# Fitting a minibinder to a cupin domain

A tryptophan, with its broad aromatic ring and hydrogen-bonding NH, sits in a loop of our target, a cupin type-2 domain-containing protein. Around it lie further loops and strands, and against this site we try an 88-residue minibinder.

Target sequence: MKPINVKEKFKSFKAQWSPHQIAVVDNMQVLLAKLKDEFVWHKHEQEDELFFVQKGTLEMHFRDSIEIVNQGEIIVVPKGVEHCPKTQNGEEVHVLLFEKLDTKHTGNVIDKKTKTHYPKI

Starting binder: GLSEEERRGLDQIFRWQLPMLNEAQKRGDMSRVEELMEMMFEEFGASPQELAEYLASRIDGLSYEEAARILERLAEEAAREAEERRNQ

A model of the two together, with the target as the first chain:
């Protein structure tokens, strides 16, 4: 096994709002994502979700508060908590996420002609 | 066409973009719909017809014909841009 350079992995994709898997740890996955502007209000009933800001400043909106997450900081969104990630001023924000695997996709099976899981980089 | 396993894989890949696209479609924000479809097309790496079929099956109110029209135009634009880069 080899170390994973997170900065280099971010160079391998351009798509925004598109999580890319870089590692699997037990029943959890490590994803990289590029965020710009705003997502939708949503929640995850069955899983906590960790955001680790690698570049830029993430504005995490909750229904009753806003949390500013700077580069080098983490925020954990507990299961059942409604949230909406946003970025400011057209800035592209890079985040590492840590969350449960979808059990239907835990084997990292590569489909014959299309992607069947988060893109792995 | 795409198998059900392939479609489920795309659901996971696009799990963030699909809700965004569904919300934009419900609002009738076609500029945002096309922006999101462009992002998905660049990531998908397969035919516009296959992506159109997939999106029509997942997004309420988005027909195959409308999705295909948008994606075929985006594919033509991407092909033209790639041709220009090769000639430089």
């Amino acid at each position: 096994m080899k170390p994973i350079n997170v900065k280099e992995k971010f160079k391998s994709f351009k798509a925004q709002w598109s999580p890319h898997q870089i590692a699997v740890v037990d029943n959890m996955q490590v994803l990289l994502a590029k965020l710009k502007d705003e997502f939708v209000w949503h929640k995850h009933e069955q899983e906590d979700e960790l955001f680790f800001v690698q570049k830029g400043t993430l504005e995490m909106h909750f229904r009753d508060s806003i949390e500013i997450v700077n580069q080098g900081e983490i925020i954990v969104v507990p299961k059942g908590v409604e949230h909406c990630p946003k970025t400011q001023n057209g800035e592209e924000v890079h985040v590492l996420l840590f969350e449960k695997l979808d059990t239907k996709h835990t084997g990292n099976v590569i489909d014959k002609k299309t992607k069947t899981h988060y893109p792995k980089i | 066409g795409l198998s059900e396993e392939e479609r489920r894989g795309l659901d996971q890949i696009f799990r963030w973009q699909l809700p965004m696209l569904n919300e934009a479609q419900k609002r009738g924000d076609m500029s945002r719909v096309e922006e999101l479809m462009e992002m998905m097309f660049e990531e998908f790496g397969a035919s516009p017809q296959e992506l159109a079929e997939y999106l029509a099956s997942r997004i309420d109110g988005l027909s195959y014909e409308e999705a295909a029209r948008i994606l075929e135009r985006l594919a033509e634009e991407a092909a033209r841009e790639a041709e220009e880069r090769r000639n430089q």

Every structure and outcome here is computed, so even a plausible effect on binding remains a prediction. Each mutant is compared with the parent sequence, the best design so far, and all replacements are in the binder. The starting design has no reliable placement on the target.

## 1. What does Met20Ala do in helix 1?

It ranks worse, and the parent sequence stays. Alanine removes most of a flexible, hydrophobic side chain, but neither design docks convincingly, so we cannot point to a lost contact.

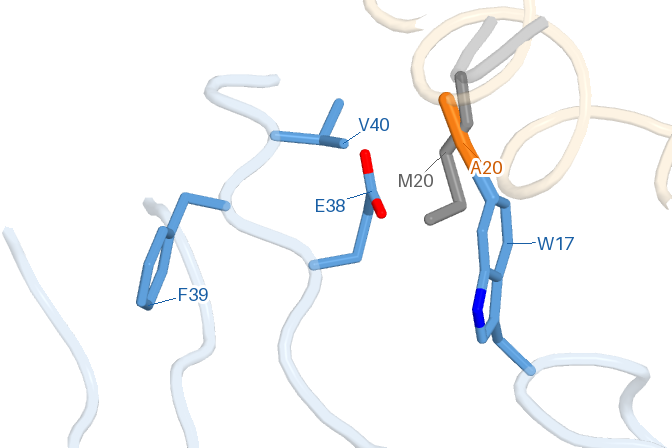
Met20Ala near target Trp17, Glu38, Phe39 and Val40, with the old side chain gray, the new one orange and target residues blue. These views use one predicted model apiece and draw its polar contacts as dashes; the description keeps to bonds found in a majority of the models.

## 2. What about Glu23Ile, a turn further along?

The ranking hardly moves. Trading a charge for a branched hydrocarbon leaves the binder's placement uncertain, and the replacement is dropped.

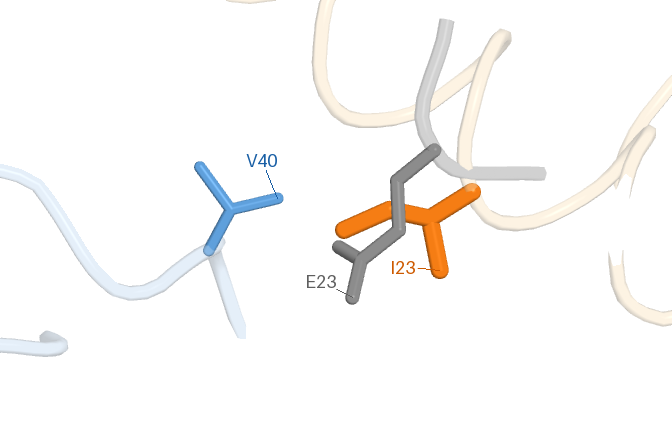
Glu23Ile beside target Val40.

## 3. How does Gly9Arg fare early in helix 1?

This mutant ranks better and becomes the parent sequence. A credible pose appears, with binder Arg9 grazing target His117. So light a touch explains little; arginine may also help by favoring a helix more than glycine does.

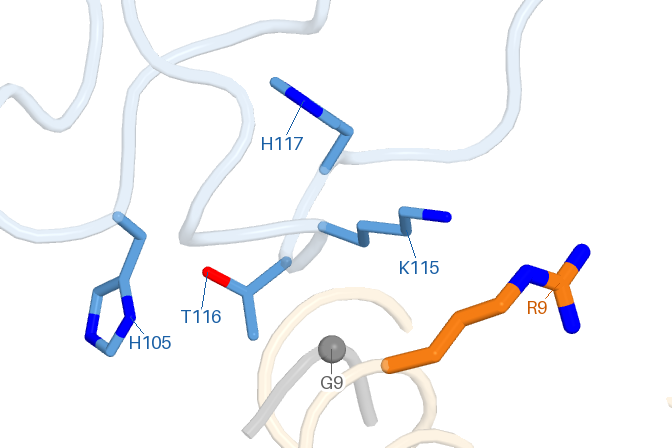
Gly9Arg with target His105, Lys115, Thr116 and His117.

## 4. What follows from Gln12Gly + Ile13Leu?

The pair is predicted to stabilize the complex greatly, and both are carried forward. Binder Gln12 rested against target His117, whereas glycine lightly skirts the target from Thr116 to Pro119. Binder Leu13 settles on target Pro119, which isoleucine only brushed, and forms a backbone hydrogen bond to target Ser18. Binder Arg15 loses its hydrogen bond to target Tyr118. Helix 1 may now fit more closely, though neither replacement can claim sole credit.

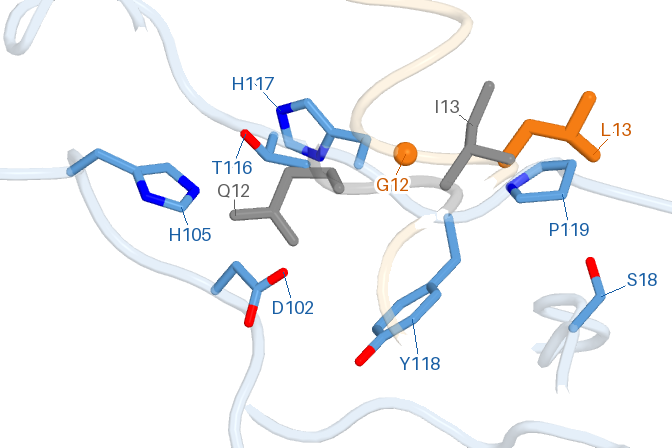
Gln12Gly + Ile13Leu with target Ser18, Asp102 and Thr116 through Pro119.

## 5. Where does Glu35Tyr + Glu43Thr + Ala46Gly + Ile59Val take us?

To a better ranking and a new parent sequence. In helix 2, binder Glu35 lay near the like charge of target Asp37; tyrosine instead hydrogen-bonds to target Gln16 and Trp17 and leans on the tryptophan. Binder Thr43 gives up glutamate's packing on target Ala15 and hydrogen bond to target Ser18, while loop positions 46 and 59 make no lasting contact.

Binder Arg32 gains a hydrogen bond to the backbone of target Glu38, binder Met39 meets target Ala15, and binder Leu13 loses its Ser18 bond. Tyrosine is the likeliest contributor, but it is not tested alone.

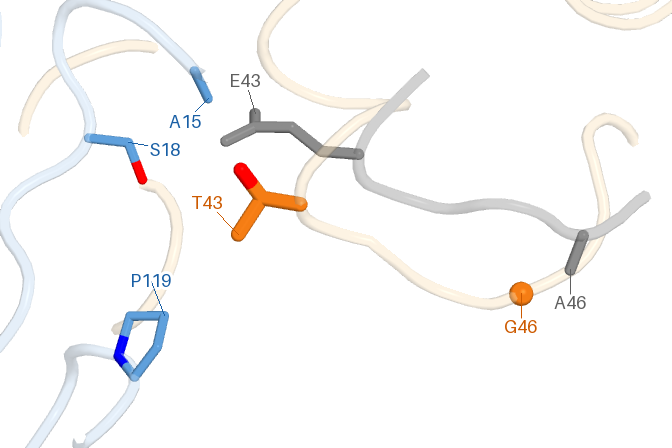
Glu43Thr + Ala46Gly with target Ala15, Ser18 and Pro119.

## 6. What happens with Leu13Asp + Met20Phe + Arg32Glu + Tyr35Leu?

The mutant ranks far worse and is discarded, with no dependable pose left. In the parent, binder Leu13 lies on target Pro119 and bonds backbone to backbone with target His117, while binder Met20 covers target Trp17, Phe39 and Val40. The hydrogen-bonding side chains of binder Arg32 and Tyr35 go too, and the new Glu32 would face the target's acidic Asp37 and Glu38. Any of these changes could be responsible.

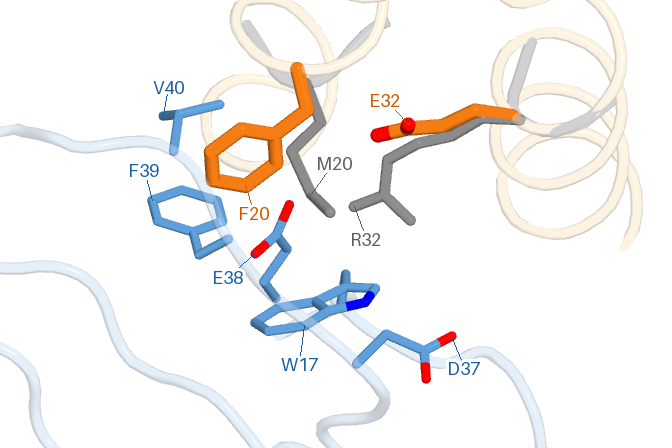
Met20Phe + Arg32Glu laid onto the parent's pose, with target Trp17 and Asp37 through Val40.

## 7. How does helix 1 take Pro19Val + Glu23Gly?

With about the same ranking, so the parent stays. Binder Pro19 only brushed target Val40; valine packs against target Phe39, while glycine abandons Glu23's contact with target Val40. Binder Leu13 regains its Ser18 bond, but binder Trp16 slips off target Leu35 and binder Tyr35 stops packing on target Trp17. Gains and losses may cancel.

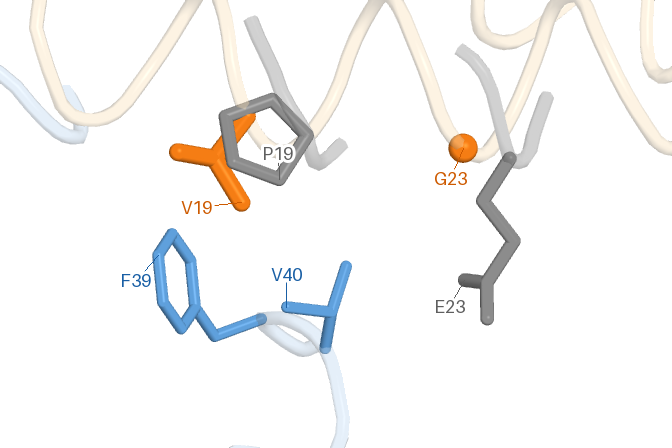
Pro19Val + Glu23Gly with target Phe39 and Val40.

## 8. What comes of Gly12Asn?

It is predicted to destabilize the complex and is not kept. Binder Gly12 skims target His117 and Tyr118; asparagine presses on His117, and binder Trp16 loses touch with target Leu35. The added side chain probably holds the helix away, so more contact need not mean a better fit.

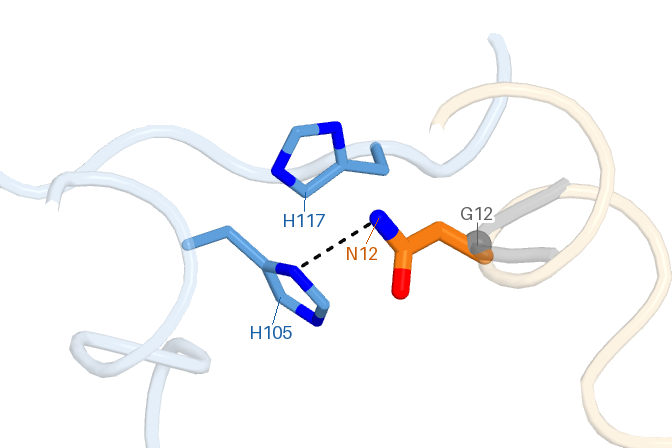
Gly12Asn with target His105 and His117.

## 9. And Arg32Ile, in helix 2?

It ranks far worse, the pose becomes unreliable, and arginine stays. Isoleucine cannot donate binder Arg32's hydrogen bond to the backbone of target Glu38, and it brings no positive charge to that acidic loop. This single replacement shows how much the prediction depends on position 32.

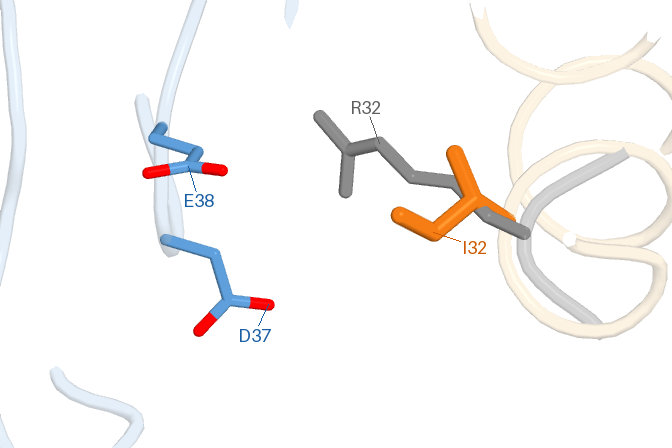
Arg32Ile laid onto the parent's pose, with target Asp37 and Glu38.

## 10. How does Gly12Ala + Arg15Lys compare?

Worse than the parent, which we keep. Binder Ala12 presses on target His117, as asparagine did. Binder Arg15 lay against target Tyr118, but lysine merely grazes it and target Asp102. Crowding at position 12, loss of arginine's flat guanidinium group, or both could explain the drop.

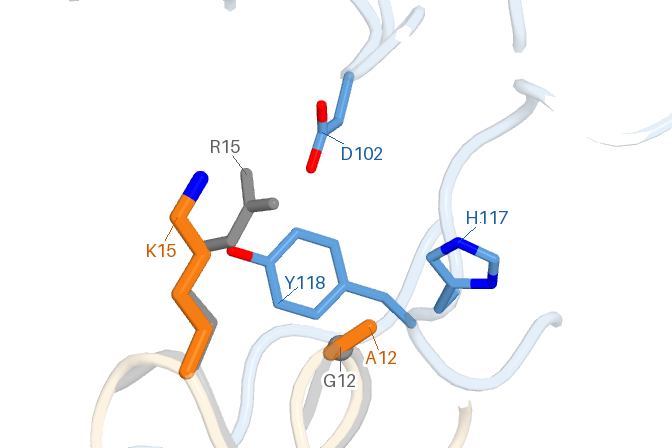
Gly12Ala + Arg15Lys with target Asp102, His117 and Tyr118.

## 11. What does Gly12His + Thr43Asn bring?

A large predicted destabilization, with no trustworthy pose, so both are dropped. Binder Thr43 made only glancing contact with target Ala15, Ser18 and Pro119. Suspicion falls more on the ring added where glycine passed target His117, though asparagine may share the blame.

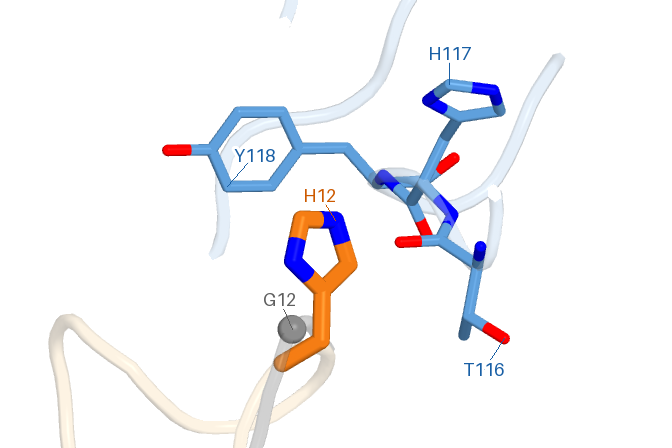
Gly12His with target Thr116, His117 and Tyr118.

## 12. What of Gly12Lys + Leu13Tyr + Arg15Gly + Thr43Val?

This mutant ranks far worse, cannot be placed reliably and is set aside. Binder positions 12 and 13 gain bulk beside target His117 and Pro119, position 15 loses the side chain that met target Tyr118, and position 43 loses its hydroxyl. We cannot separate these effects.

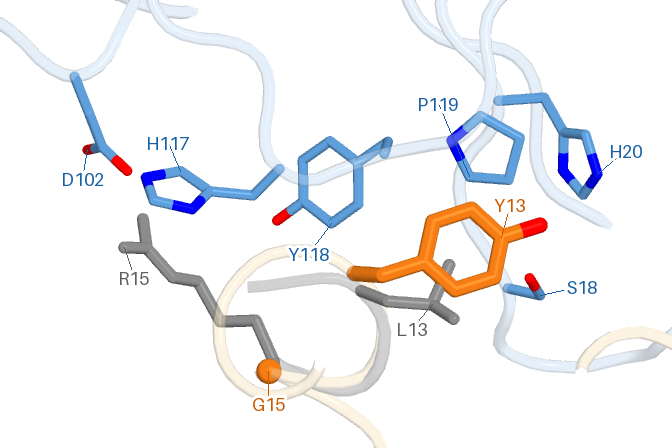
Leu13Tyr + Arg15Gly laid onto the parent's pose, with target Ser18, His20, Asp102 and His117 through Pro119.

## 13. What does Leu13Val + Tyr35Leu do?

It ranks far worse, and the parent stands. Binder Val13 still lies on target Pro119, with a backbone hydrogen bond to target Ser18 in place of His117. Binder Leu35 keeps none of tyrosine's hold on target Gln16 and Trp17, and binder Met39 leaves target Ala15. Losing the tyrosine looks the costlier change.

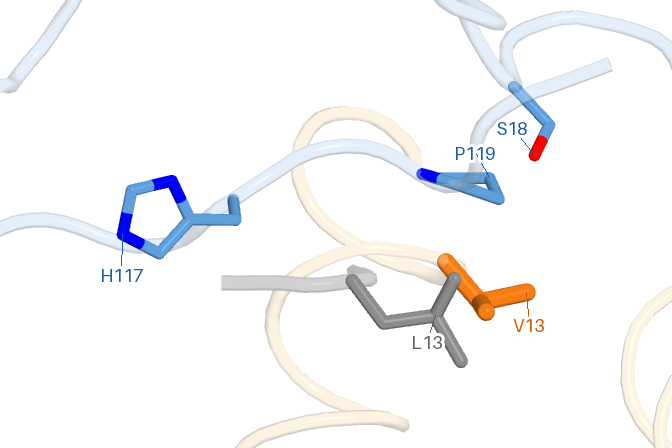
Leu13Val with target Ser18, His117 and Pro119.

## 14. How does the complex respond to Met20Val + Tyr35Ile?

It is predicted to be strongly destabilized, so neither is kept. Shorter than methionine, binder Val20 reaches target Phe39 but not Trp17 or Val40, and binder Ile35 finds no stable contact. Binder Pro19 now rests on target Val40 and binder Arg27 forms a salt bridge with target Glu38, apparently too little to offset uncovering the tryptophan.

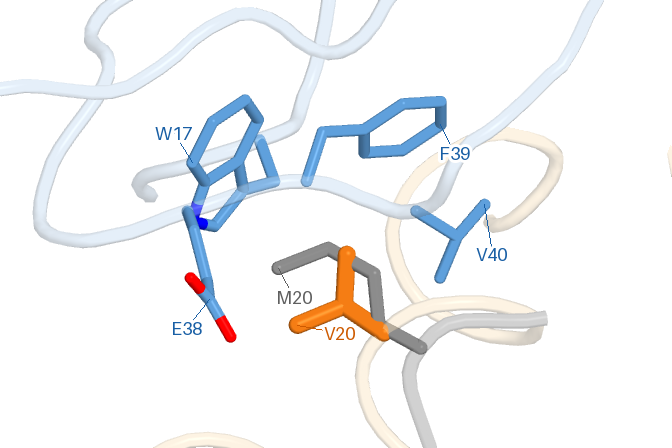
Met20Val with target Trp17, Glu38, Phe39 and Val40.

## 15. Where does Trp16Met + Met20Glu leave us?

With a far worse ranking, no convincing pose and the same parent. Binder Trp16 nestled among target Trp17, Pro19, Ala33, Leu35, Phe39 and Leu97. Methionine offers that hydrophobic pocket less surface, and glutamate would put a charge beside it; both plausibly hurt.

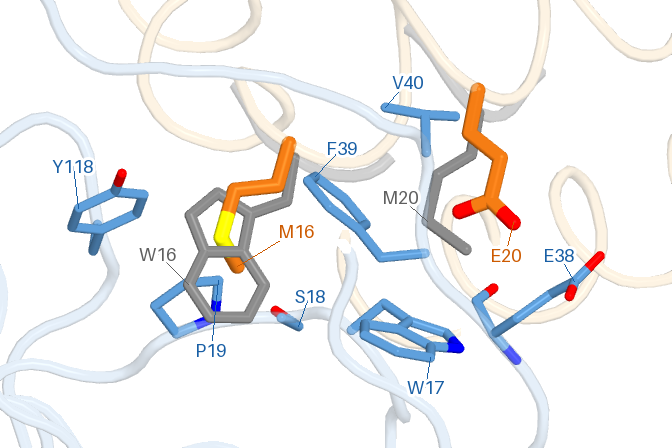
Trp16Met + Met20Glu laid onto the parent's pose, with target Trp17, Pro19, Phe39, Val40 and Tyr118.

## 16. And Trp16Met + Glu23Leu?

This also ranks far worse and is rejected. Binder Met16 meets target Trp17, Pro19 and Phe39 but falls short of the strand residues Ala33, Leu35 and Leu97. Binder Tyr35 stops packing on target Trp17, though binder Leu13 and Pro19 gain contacts. Since binder Leu23 rests on target Val40 just as glutamate did, the underfilled pocket is the likelier cause.

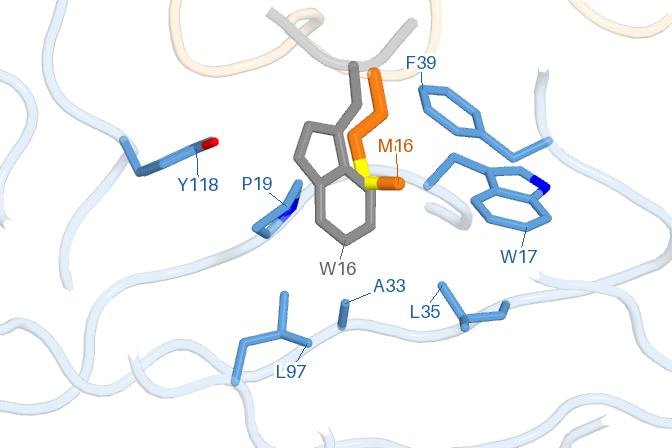
Trp16Met with target Trp17, Pro19, Ala33, Leu35, Phe39 and Leu97.

## 17. What results from Arg7Lys + Glu42Leu?

The mutant ranks better and becomes the parent sequence. Binder position 7 has no lasting target contact either way. In helix 2, Glu42 only brushed target Lys14 and Ala15, whereas leucine settles on the alanine, a suitable nonpolar partner. Binder Thr43 gains a hydrogen bond to target Ser18, and binder Gln17 shifts its bond from the backbone of target Gln16 to that of Trp17. The contacts suggest leucine, without isolating it.

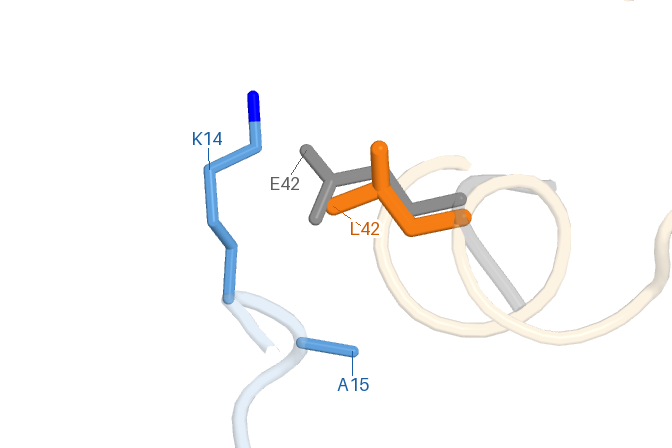
Glu42Leu with target Lys14 and Ala15.

## 18. What does Glu23Asp change?

The ranking is essentially level, and glutamate stays. The shorter acid still rests on target Val40. Binder Thr43 loses its hydrogen bond to target Ser18, which suggests that bond is dispensable.

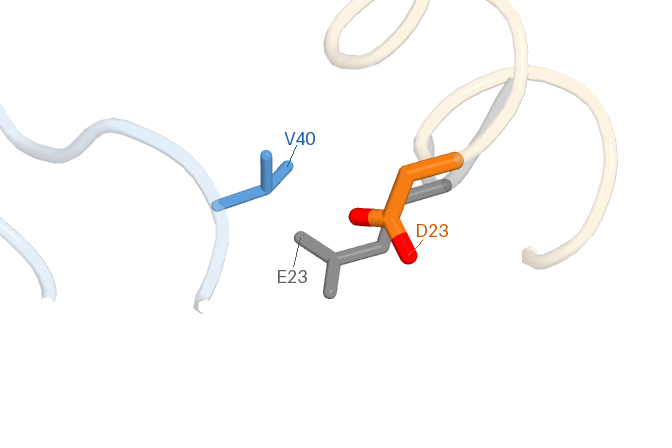
Glu23Asp beside target Val40.

## 19. How does helix 2 take Tyr35Glu + Met39Leu?

The pair is predicted to destabilize the complex sharply and is dropped. Glutamate forfeits tyrosine's contacts with target Gln16 and Trp17 and again sits near the like charge of target Asp37. Binder Met39 lay on target Ala15 and Gln16, but leucine scarcely reaches Gln16. Contacts rearrange around them, with binder Leu42 leaving target Ala15. Repulsion and poorer packing probably combine.

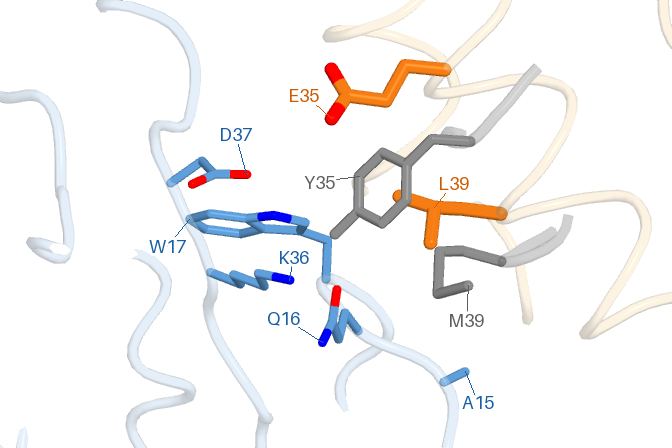
Tyr35Glu + Met39Leu with target Ala15, Gln16, Trp17, Lys36 and Asp37.

## What the predictions favor

The best design is mutant 17, which ranks far better than the start and has a confidently predicted interface.

Final binder: GLSEEEKRRLDGLFRWQLPMLNEAQKRGDMSRVEYLMEMMFLTFGGSPQELAEYLASRVDGLSYEEAARILERLAEEAAREAEERRNQ

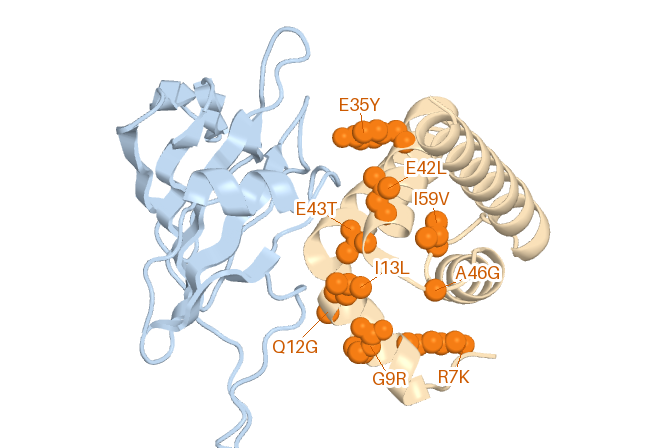
The final complex, with the target pale blue, the binder pale orange and side chains that differ from the start as orange spheres.

The predictions favor a binder that surrounds target Trp17. From helix 1, a large aromatic, Trp16, fills the pocket reaching to target Ala33, Leu35 and Leu97. A long nonpolar Met20 covers target Trp17 and Phe39, and Gln17 hydrogen-bonds to the tryptophan's backbone. Binder Gly12 leaves room for target His117, Leu13 lies on target Pro119, and Arg15 forms a salt bridge with target Asp102.

From helix 2, the models favor Arg32 as a donor to the backbone of target Glu38, and Tyr35, whose ring and hydroxyl suit target Gln16 and Trp17. Nonpolar Met39 and Leu42 cover target Ala15. Binder position 23, at the edge beside target Val40, appears tolerant.

The predictions argue against a side chain at binder position 12, smaller residues at 16 or 20, aliphatic residues at 32 or 35, and acids facing target Asp37 and Glu38. Among the interface anchors, positions 12, 20 and 32 have support from single replacements; the others rest on combined replacements and modelled contacts.